Designing an antibody Fv against a bacterial YhcH/YjgK/YiaL family protein

Target sequence: MSLPGKGRINYAVVVILDSIEYSGKYEGLGPRIAAALRYLREKDFLDFAVGEYEIDGRDLYAIVADYNLKPLEDGRLEAHRRHIDVQFMARGGESMGFVLRGDQPVISEYDEEKDYALYGGASSLFRVDERMFAIFFPQDLHMPGIGDPAAEVRKVVVKVRV

Starting Fv, with each chain numbered sequentially: VH: EVQLVESGGGLVQPGGSLRLSCAASGFTNGIGGNHWVRQAPGKGLEWVAYIKPSLGITSYADSVKGRFTISADTSKNTAYLQMNSLRAEDTAVYYCARENFQYLIGGGGANFFDTNYWGQGTLVTVSS VL: DIQMTQSPSSLSASVGDRVTITCRASQSIFLGLAWYQQKPGKAPKLLIYSADKLQSGVPSRFSGSRSGTDFTLTISSLQPEDFATYYCQQLAILPYTFGQGTKVEIK

A model of the two together, with the target as the first chain:
């Protein structure tokens, strides 16, 4: 029950990482995040094809993706300006990199149409197992899809307009 | 050149069994998602079953659930449809179709192209 | 299950006519819709994927569009080789259901 309150411990700062069954406690972050978490709890994404699905127009939509994981050296940090990412592992799990935006070198300049930029630099790795989700805000650089290239996963990313 | 070839159709009595095969060639790696679709004589298309072996996903139409089993042998790049307890209404040409899509992960989300390749079909006739 | 209501069930048209075929999904499938052409004795041929993307090798007279759960296949100027049966299929959520088909016949 008690949280560790110890200073000087270097943790990866992921704003939120939890099992989807415990997602209800995060619904206070806003109505679109609450709707995203309900959508992720209520749908069986093993029935979904890969593609995009609107929940509330372009303000709230889901991307269902199947892909093979990649080794760390192939990973790239990314961030978004207009959306919060709620990333959910529907089948399988992966490692993700995280670091707060600071003075990282820009590898690809911000793409206004696709709402992303790519960054270099180090990050902290953490595991997101099947049925877990992570929430990445615009200040959160994240590097998805890290793991054994022989493994394939299904991920759902809900894009929440800021 | 990408090819899908169905086999295993034929004449069978009601209550009998058949196993259809869908052999793929010209694809670079194992089985992506595979569909079975059937068409009864003079009728429209009916989706039957789906398998995505890498993710352990299977699904069946209500009309065949409990009687048909879809499976795959990724080392042979072949999907199968085991059809048990066959009925006259199962008489159809059975088509195999396979997902062929590309997408990118990262970099602002996935770009996705979803096209299916189809075989030429195999006839299953269920008749006394 | 998602029901795909396709209309009309058949139509007669002349070469050069503009032909419109519609499908309505019983719930949102966003862009998860494909259109197929089928000629007698042949496997279906993919024309349109992701609601409005033209498959490689398909003539540009074919186009697809979406408004909500309503999807339209348009043939801008019907050619002799276009007399066939057309199907929509939702490819969003299992089971991947088809419309009932539209037979396009020579007037």
């Amino acid at each position: 029950m008690s949280l560790p309150g110890k200073g000087r411990i270097n943790y990866a700062v992921v704003v939120i990482l939890d099992s989807i069954e415990y997602s209800g406690k995060y619904e206070g972050l806003g109505p679109r995040i609450a709707a995203a978490l309900r959508y992720l709890r209520e749908k069986d994404f093993l029935d979904f094809a890969v593609g995009e699905y609107e929940i509330d127009g372009r303000d709230l939509y889901a991307i269902v993706a199947d892909y093979n994981l990649k080794p760390l050296e192939d990973g790239r940090l990314e961030a978004h300006r207009r959306h919060i990412d709620v990333q959910f592992m529907a089948r399988g799990g992966e490692s993700m990199g995280f670091v707060l935006r600071g003075d990282q070198p820009v590898i690809s300049e911000y793409d206004e149409e696709k709402d992303y930029a790519l960054y270099g630099g180090a990050s902290s790795l953490f595991r997101v197992d099947e049925r877990m989700f992570a929430i990445f805000f615009p200040q959160d650089l994240h590097m998805p899809g890290i793991g054994d290239p022989a493994a394939e996963v299904r991920k759902v990313v809900v894009k929440v307009r800021v | 050149e990408v090819q899908l070839v169905e086999s295993g159709g034929g004449l069978v009595q009601p209550g009998g069994s058949l196993r259809l095969s869908c052999a793929a060639s010209g694809f670079t790696n194992g089985i992506g998602g595979n569909h079975w679709v059937r068409q009864a004589p003079g009728k429209g298309l009916e989706w039957v079953a789906y398998i995505k072996p890498s993710l352990g996903i299977t699904s069946y139409a209500d009309s065949v659930k409990g009687r048909f089993t879809i499976s795959a042998d990724t080392s042979k790049n072949t999907a199968y449809l085991q059809m048990n307890s066959l009925r006259a209404e199962d008489t159809a040409v059975y088509y195999c179709a396979r997902e062929n899509f590309q997408y990118l992960i990262g970099g602002g989300g996935a770009n996705f192209f979803d096209t299916n390749y189809w075989g030429q079909g195999t006839l299953v006739t269920v008749s006394s | 299950d998602i029901q795909m209501t396709q209309s009309p069930s058949s139509l007669s048209a002349s070469v050069g006519d503009r032909v419109t075929i519609t499908c309505r999904a019983s719930q949102s499938i966003f862009l998860g819709l494909a259109w197929y052409q089928q000629k007698p004795g042949k496997a279906p041929k993919l024309l349109i994927y992701s609601a409005d993307k033209l498959q490689s090798g398909v003539p540009s007279r074919f186009s697809g569009s979406r408004s909500g759960t309503d999807f339209t296949l348009t043939i801008s100027s019907l050619q002799p080789e276009d007399f066939a049966t057309y199907y929509c299929q939702q490819l969003a959520i299992l089971p991947y259901t088809f419309g009932q088909g539209t037979k396009v016949e020579i007037k």

All structures here are computer models, and every effect on binding is predicted from them rather than measured.

1. Q: What does heavy-chain F113P, in CDR-H3, do to the starting design? A: It comes out far behind in the prediction. F113 has no lasting contact with the target, and the mutant cannot be placed reliably. Proline restricts the backbone and may disturb this version of the loop.

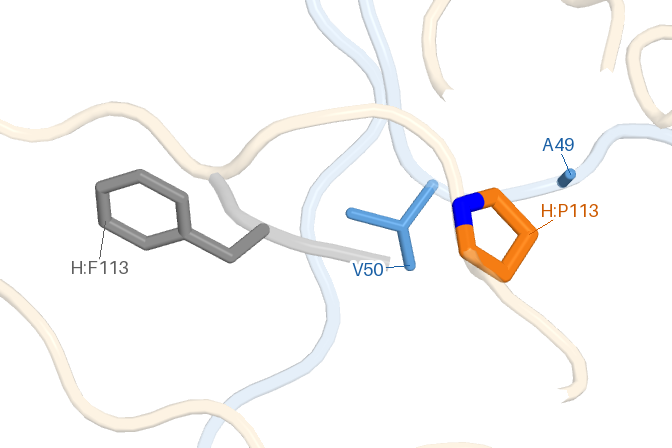
Heavy-chain F113P is overlaid on the parent's pose near target A49 and V50, with the old side chain gray, the new one orange and target residues blue. Here and below, any dashes link polar atoms that lie close in one sampled model; a bond that most other predictions lack is treated as absent in the text.

2. Q: How does heavy-chain G107L + light-chain A92Q + L94F fare? A: The prediction puts it far behind the parent. Heavy-chain position 107 loses its backbone hydrogen bond to target E78. In CDR-L3, light-chain Q92 keeps its hydrogen bonds and adds packing against target Y53, while F94 still touches target D47 but loses the backbone bond to it. Either lost bond could matter.

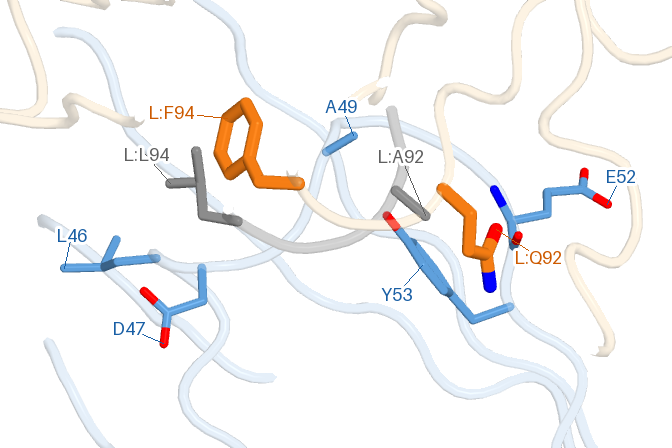
Light-chain A92Q + L94F is shown with target D47, A49 and Y53.

3. Q: What about heavy-chain F101Y + N111P + light-chain I93T? A: This mutant comes out far behind in the prediction. Heavy-chain P111 gains contact with target V50, I63 and A65, but Y101 gives up the phenylalanine's hold on V50. Light-chain T93 only grazes the target, where isoleucine rested against D47 and F48. The two more polar replacements may cost more than the proline adds.

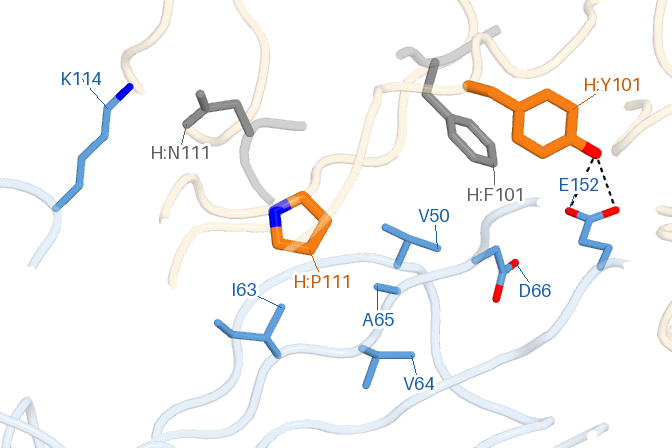
Heavy-chain N111P + F101Y is shown with target V50, I63, A65, D66 and E152.

4. Q: What follows from heavy-chain L55E + I57Y + light-chain A92M? A: Predicted binding falls far behind, and the model finds no dependable arrangement. In the parent's CDR-H2, L55 nestles among target D66, R91, E152 and V153, and I57 meets target L46. A glutamate beside two acidic residues is a plausible problem, though the other mutations could contribute.

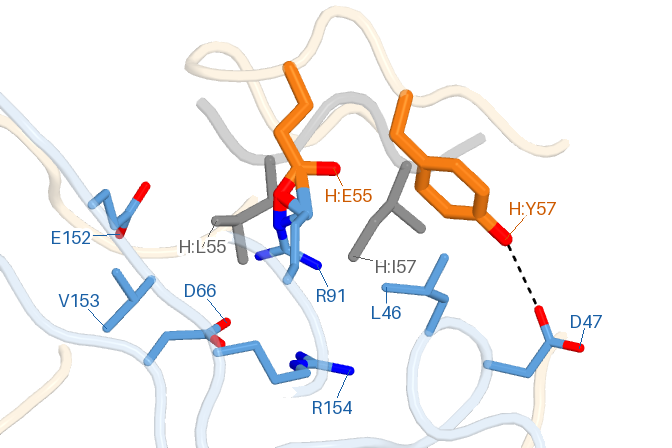
Heavy-chain L55E + I57Y is shown with target L46, D66, R91, E152 and V153.

5. Q: How does heavy-chain L104D + G107S + G109R, all in CDR-H3, compare? A: It comes out ahead in the prediction and becomes the parent. S107 trades the backbone bond to target E78 for contact with K114, which the negatively charged D104 also brushes. Heavy-chain F112 gains target G51 and Y53. These gains may outweigh placing R109 near the like-charged target R58 and losing the contact between light-chain Y96 and target A49.

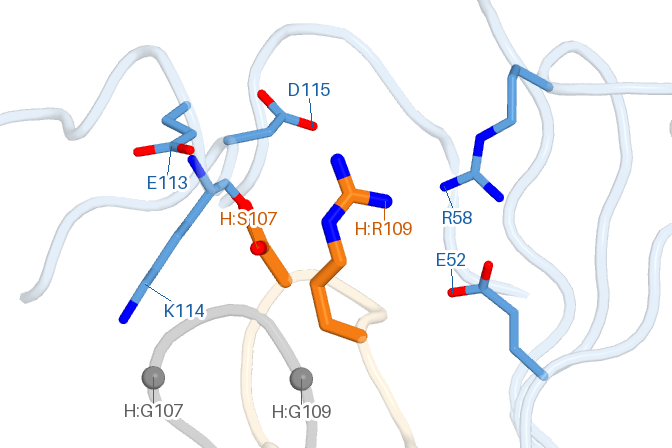
Heavy-chain G107S + G109R is shown near target E52, R58 and K114, with the old binder overlaid on the new pose.

6. Q: What does light-chain L94Y do by itself? A: It lands far behind the parent in the prediction. Tyrosine keeps both the backbone bond and the packing with target D47, so its own contacts do not explain the drop. Light-chain I93 loses D47 and heavy-chain F112 loses target Y53, while other contacts form, suggesting that the larger ring shifts the fit.

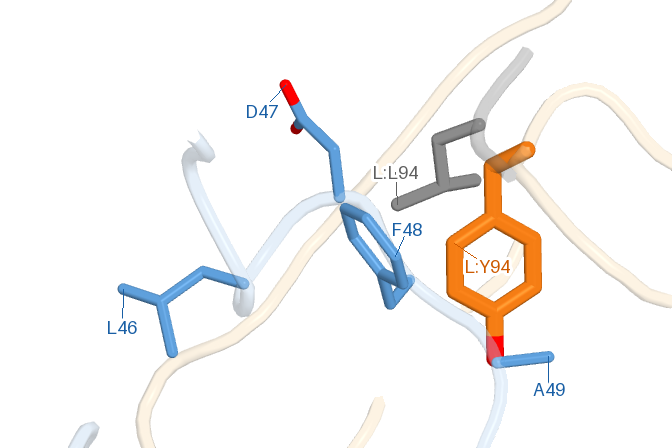
Light-chain L94Y is shown with target L46, D47, F48 and A49.

7. Q: What does heavy-chain F113P do in the current parent? A: This time it comes out ahead in the prediction and is carried forward. F113 now touches target A49, and proline covers both A49 and V50. Light-chain Y96 regains A49, although light-chain F30 and I93 lose target E52 and F48, respectively. The mutations from mutant 5 may have given CDR-H3 a shape that accommodates proline.

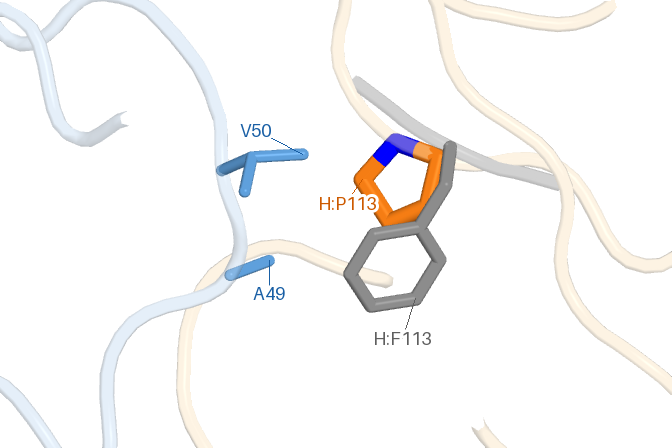
Heavy-chain F113P is shown with target A49 and V50.

8. Q: Where does heavy-chain L55N + A110Y + P113R stand? A: Far behind in the prediction, with no trustworthy placement on the target. It replaces the well-seated L55 with a polar residue, puts a large ring where A110 skims target G51, E52, I63 and V64, and brings a charge to the nonpolar A49 and V50. Any of these could be responsible.

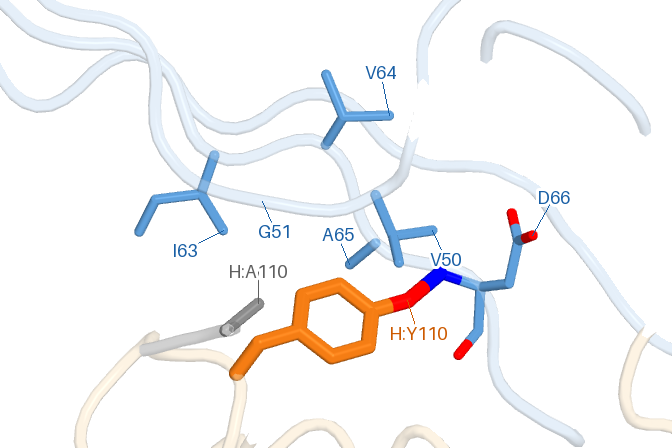
Heavy-chain A110Y is shown with target V50, G51, I63, V64 and A65.

9. Q: How does heavy-chain G56K + I105Q + A110V perform? A: The prediction places it ahead, making it the new parent. In CDR-H2, position 56 goes from grazing target R91 to forming a backbone hydrogen bond with it. V110 settles against target V50, G51 and A65, a nonpolar patch suited to a small branched side chain. Q105 loses the isoleucine's contact with target Y67, so not every mutation here need be helpful.

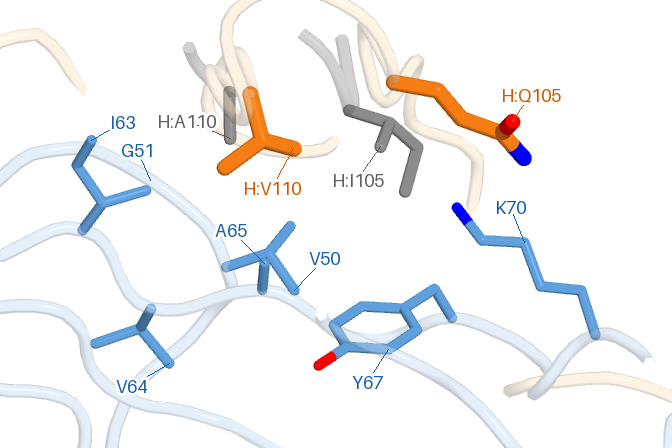
Heavy-chain A110V + I105Q is shown with target V50, G51, A65 and Y67.

10. Q: What is the effect of heavy-chain L55T alone? A: It comes out behind in the prediction. Threonine retains the backbone bond and packing with target R91 but no longer reaches D66, E152 or V153. Heavy-chain K56 also loses its bond to R91. Leucine's longer nonpolar side chain appears to fill this site better, consistent with mutants 4 and 8.

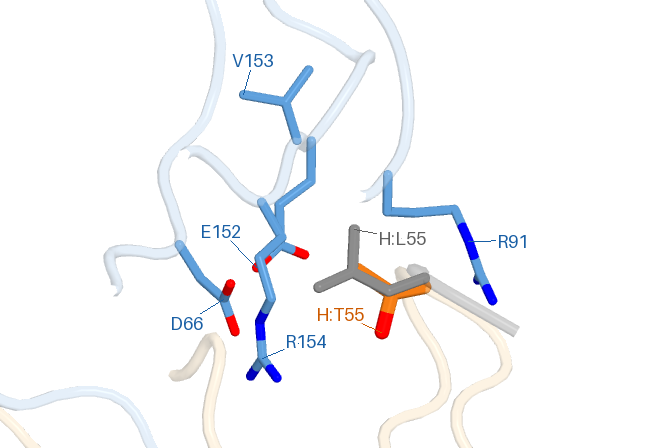
Heavy-chain L55T is shown with target D66, R91, E152 and V153.

11. Q: What happens with heavy-chain I57L + G106L + T115L? A: The prediction is about level, and the parent stays. L57 meets target L46 just as isoleucine does. In CDR-H3, L106 leans on target Y116, which glycine only skims, and position 115 makes no consistent contact with either side chain. The added packing brings no evident net gain.

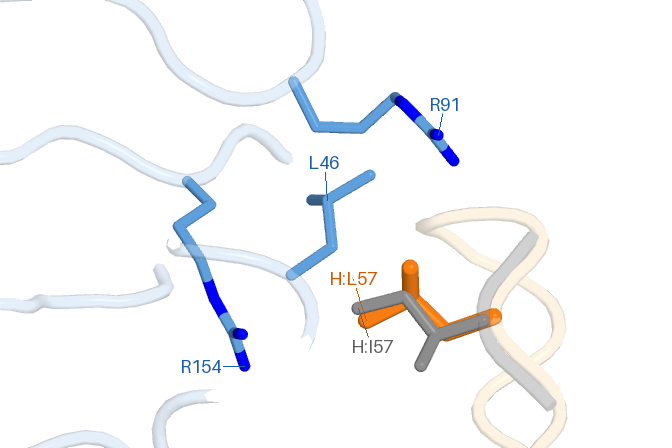
Heavy-chain I57L is shown with target L46, R91 and R154.

12. Q: How does light-chain I93L compare? A: It comes out roughly even in the prediction and is not kept. Isoleucine now only brushes target D47 and Y53, whereas leucine lies against F48. This position seems to accept either of these similar nonpolar side chains.

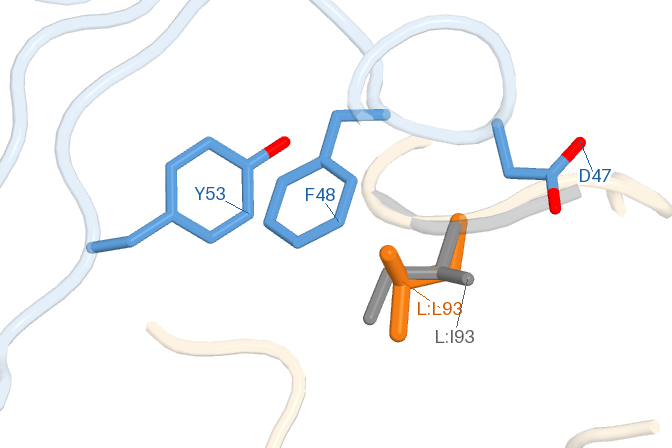
Light-chain I93L is shown with target D47, F48 and Y53.

13. Q: What comes of heavy-chain S54K + F112L + light-chain L94Y? A: In the prediction it trails far behind. Heavy-chain K54 loses serine's hydrogen bond to target E152 and forms no salt bridge in its place, while K52 ends up near the like-charged target R154. Heavy-chain L112 only grazes target G51, where phenylalanine spanned G51, E52 and Y53. Light-chain Y94 keeps target D47 and adds F48, but it fared poorly alone in mutant 6, so the blame cannot be apportioned.

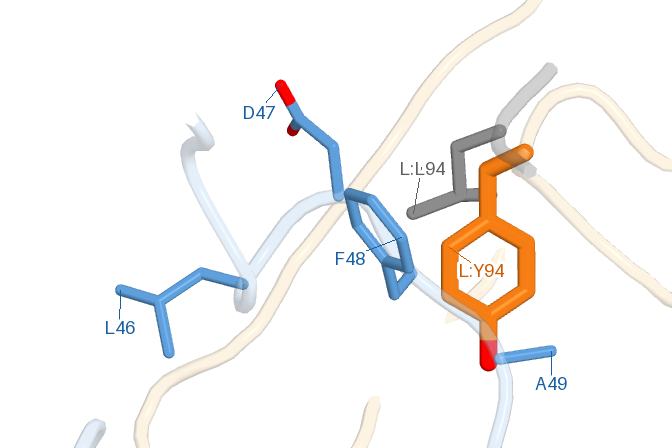
Light-chain L94Y is shown with target D47, F48 and A49.

14. Q: What does heavy-chain G106E do? A: It comes out about level with the parent in the prediction and is not adopted. Glutamate hydrogen-bonds to target Y116 and rests against Y116 and L118, where glycine makes only slight contact. As in mutant 11, more contact here brings no clear advantage, perhaps because ordering a longer side chain has its own cost.

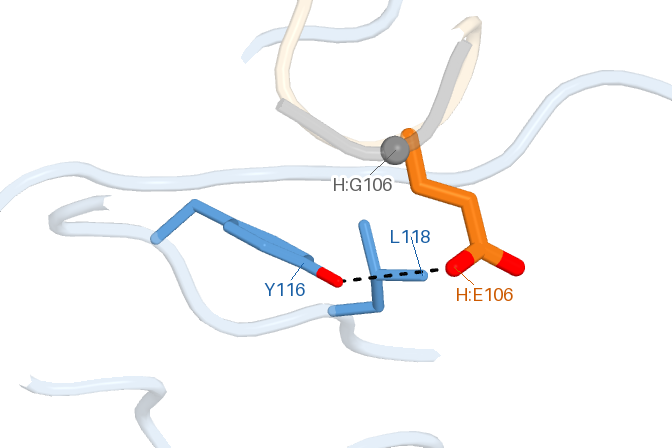
Heavy-chain G106E is shown with target Y116 and L118.

The best design is mutant 9, which comes out far ahead of the start in the prediction and has a confidently modelled interface. It carries heavy-chain G56K + L104D + I105Q + G107S + G109R + A110V + F113P, with the light chain unchanged.

Final sequence: VH: EVQLVESGGGLVQPGGSLRLSCAASGFTNGIGGNHWVRQAPGKGLEWVAYIKPSLKITSYADSVKGRFTISADTSKNTAYLQMNSLRAEDTAVYYCARENFQYDQGSGRVNFPDTNYWGQGTLVTVSS VL: DIQMTQSPSSLSASVGDRVTITCRASQSIFLGLAWYQQKPGKAPKLLIYSADKLQSGVPSRFSGSRSGTDFTLTISSLQPEDFATYYCQQLAILPYTFGQGTKVEIK

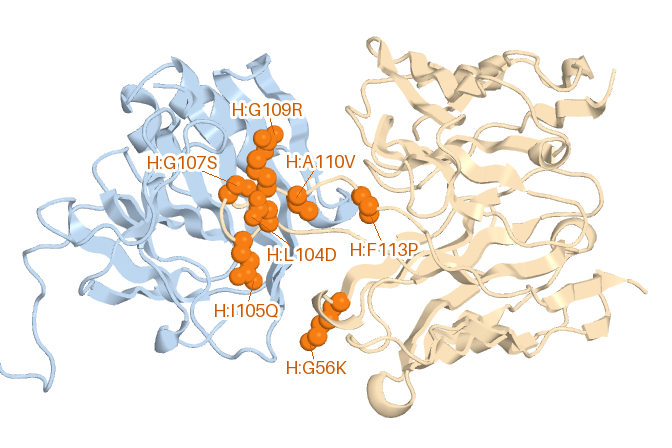
The whole final complex is shown with the target pale blue, the binder pale orange and the side chains that differ from the start as orange spheres.

What does this target want from a binder? Around target D66, R91, E152 and V153, the predictions favor leucine at heavy-chain 55. Beside it, K52 forms salt bridges with the two acids, S54 hydrogen-bonds to E152, and K56 makes a backbone bond to R91.

Over target A49 to Y53 and A65, they favor nonpolar CDR-H3 side chains: heavy-chain F101, V110, F112 and P113, with proline favored only after the loop's other changes in mutant 5. In the final model, heavy-chain Y103 covers target A65 and Y67, while D104 and R109 form salt bridges with target K114 and E52, although neither charge was tested alone. Light-chain A92 and L94 hold target A49 and D47 through backbone bonds.

The predictions argue against shorter or polar side chains at heavy-chain 55 and aromatic rings at light-chain 94. They show little preference among the residues tried at heavy-chain 106, or between isoleucine and leucine at heavy-chain 57 and light-chain 93.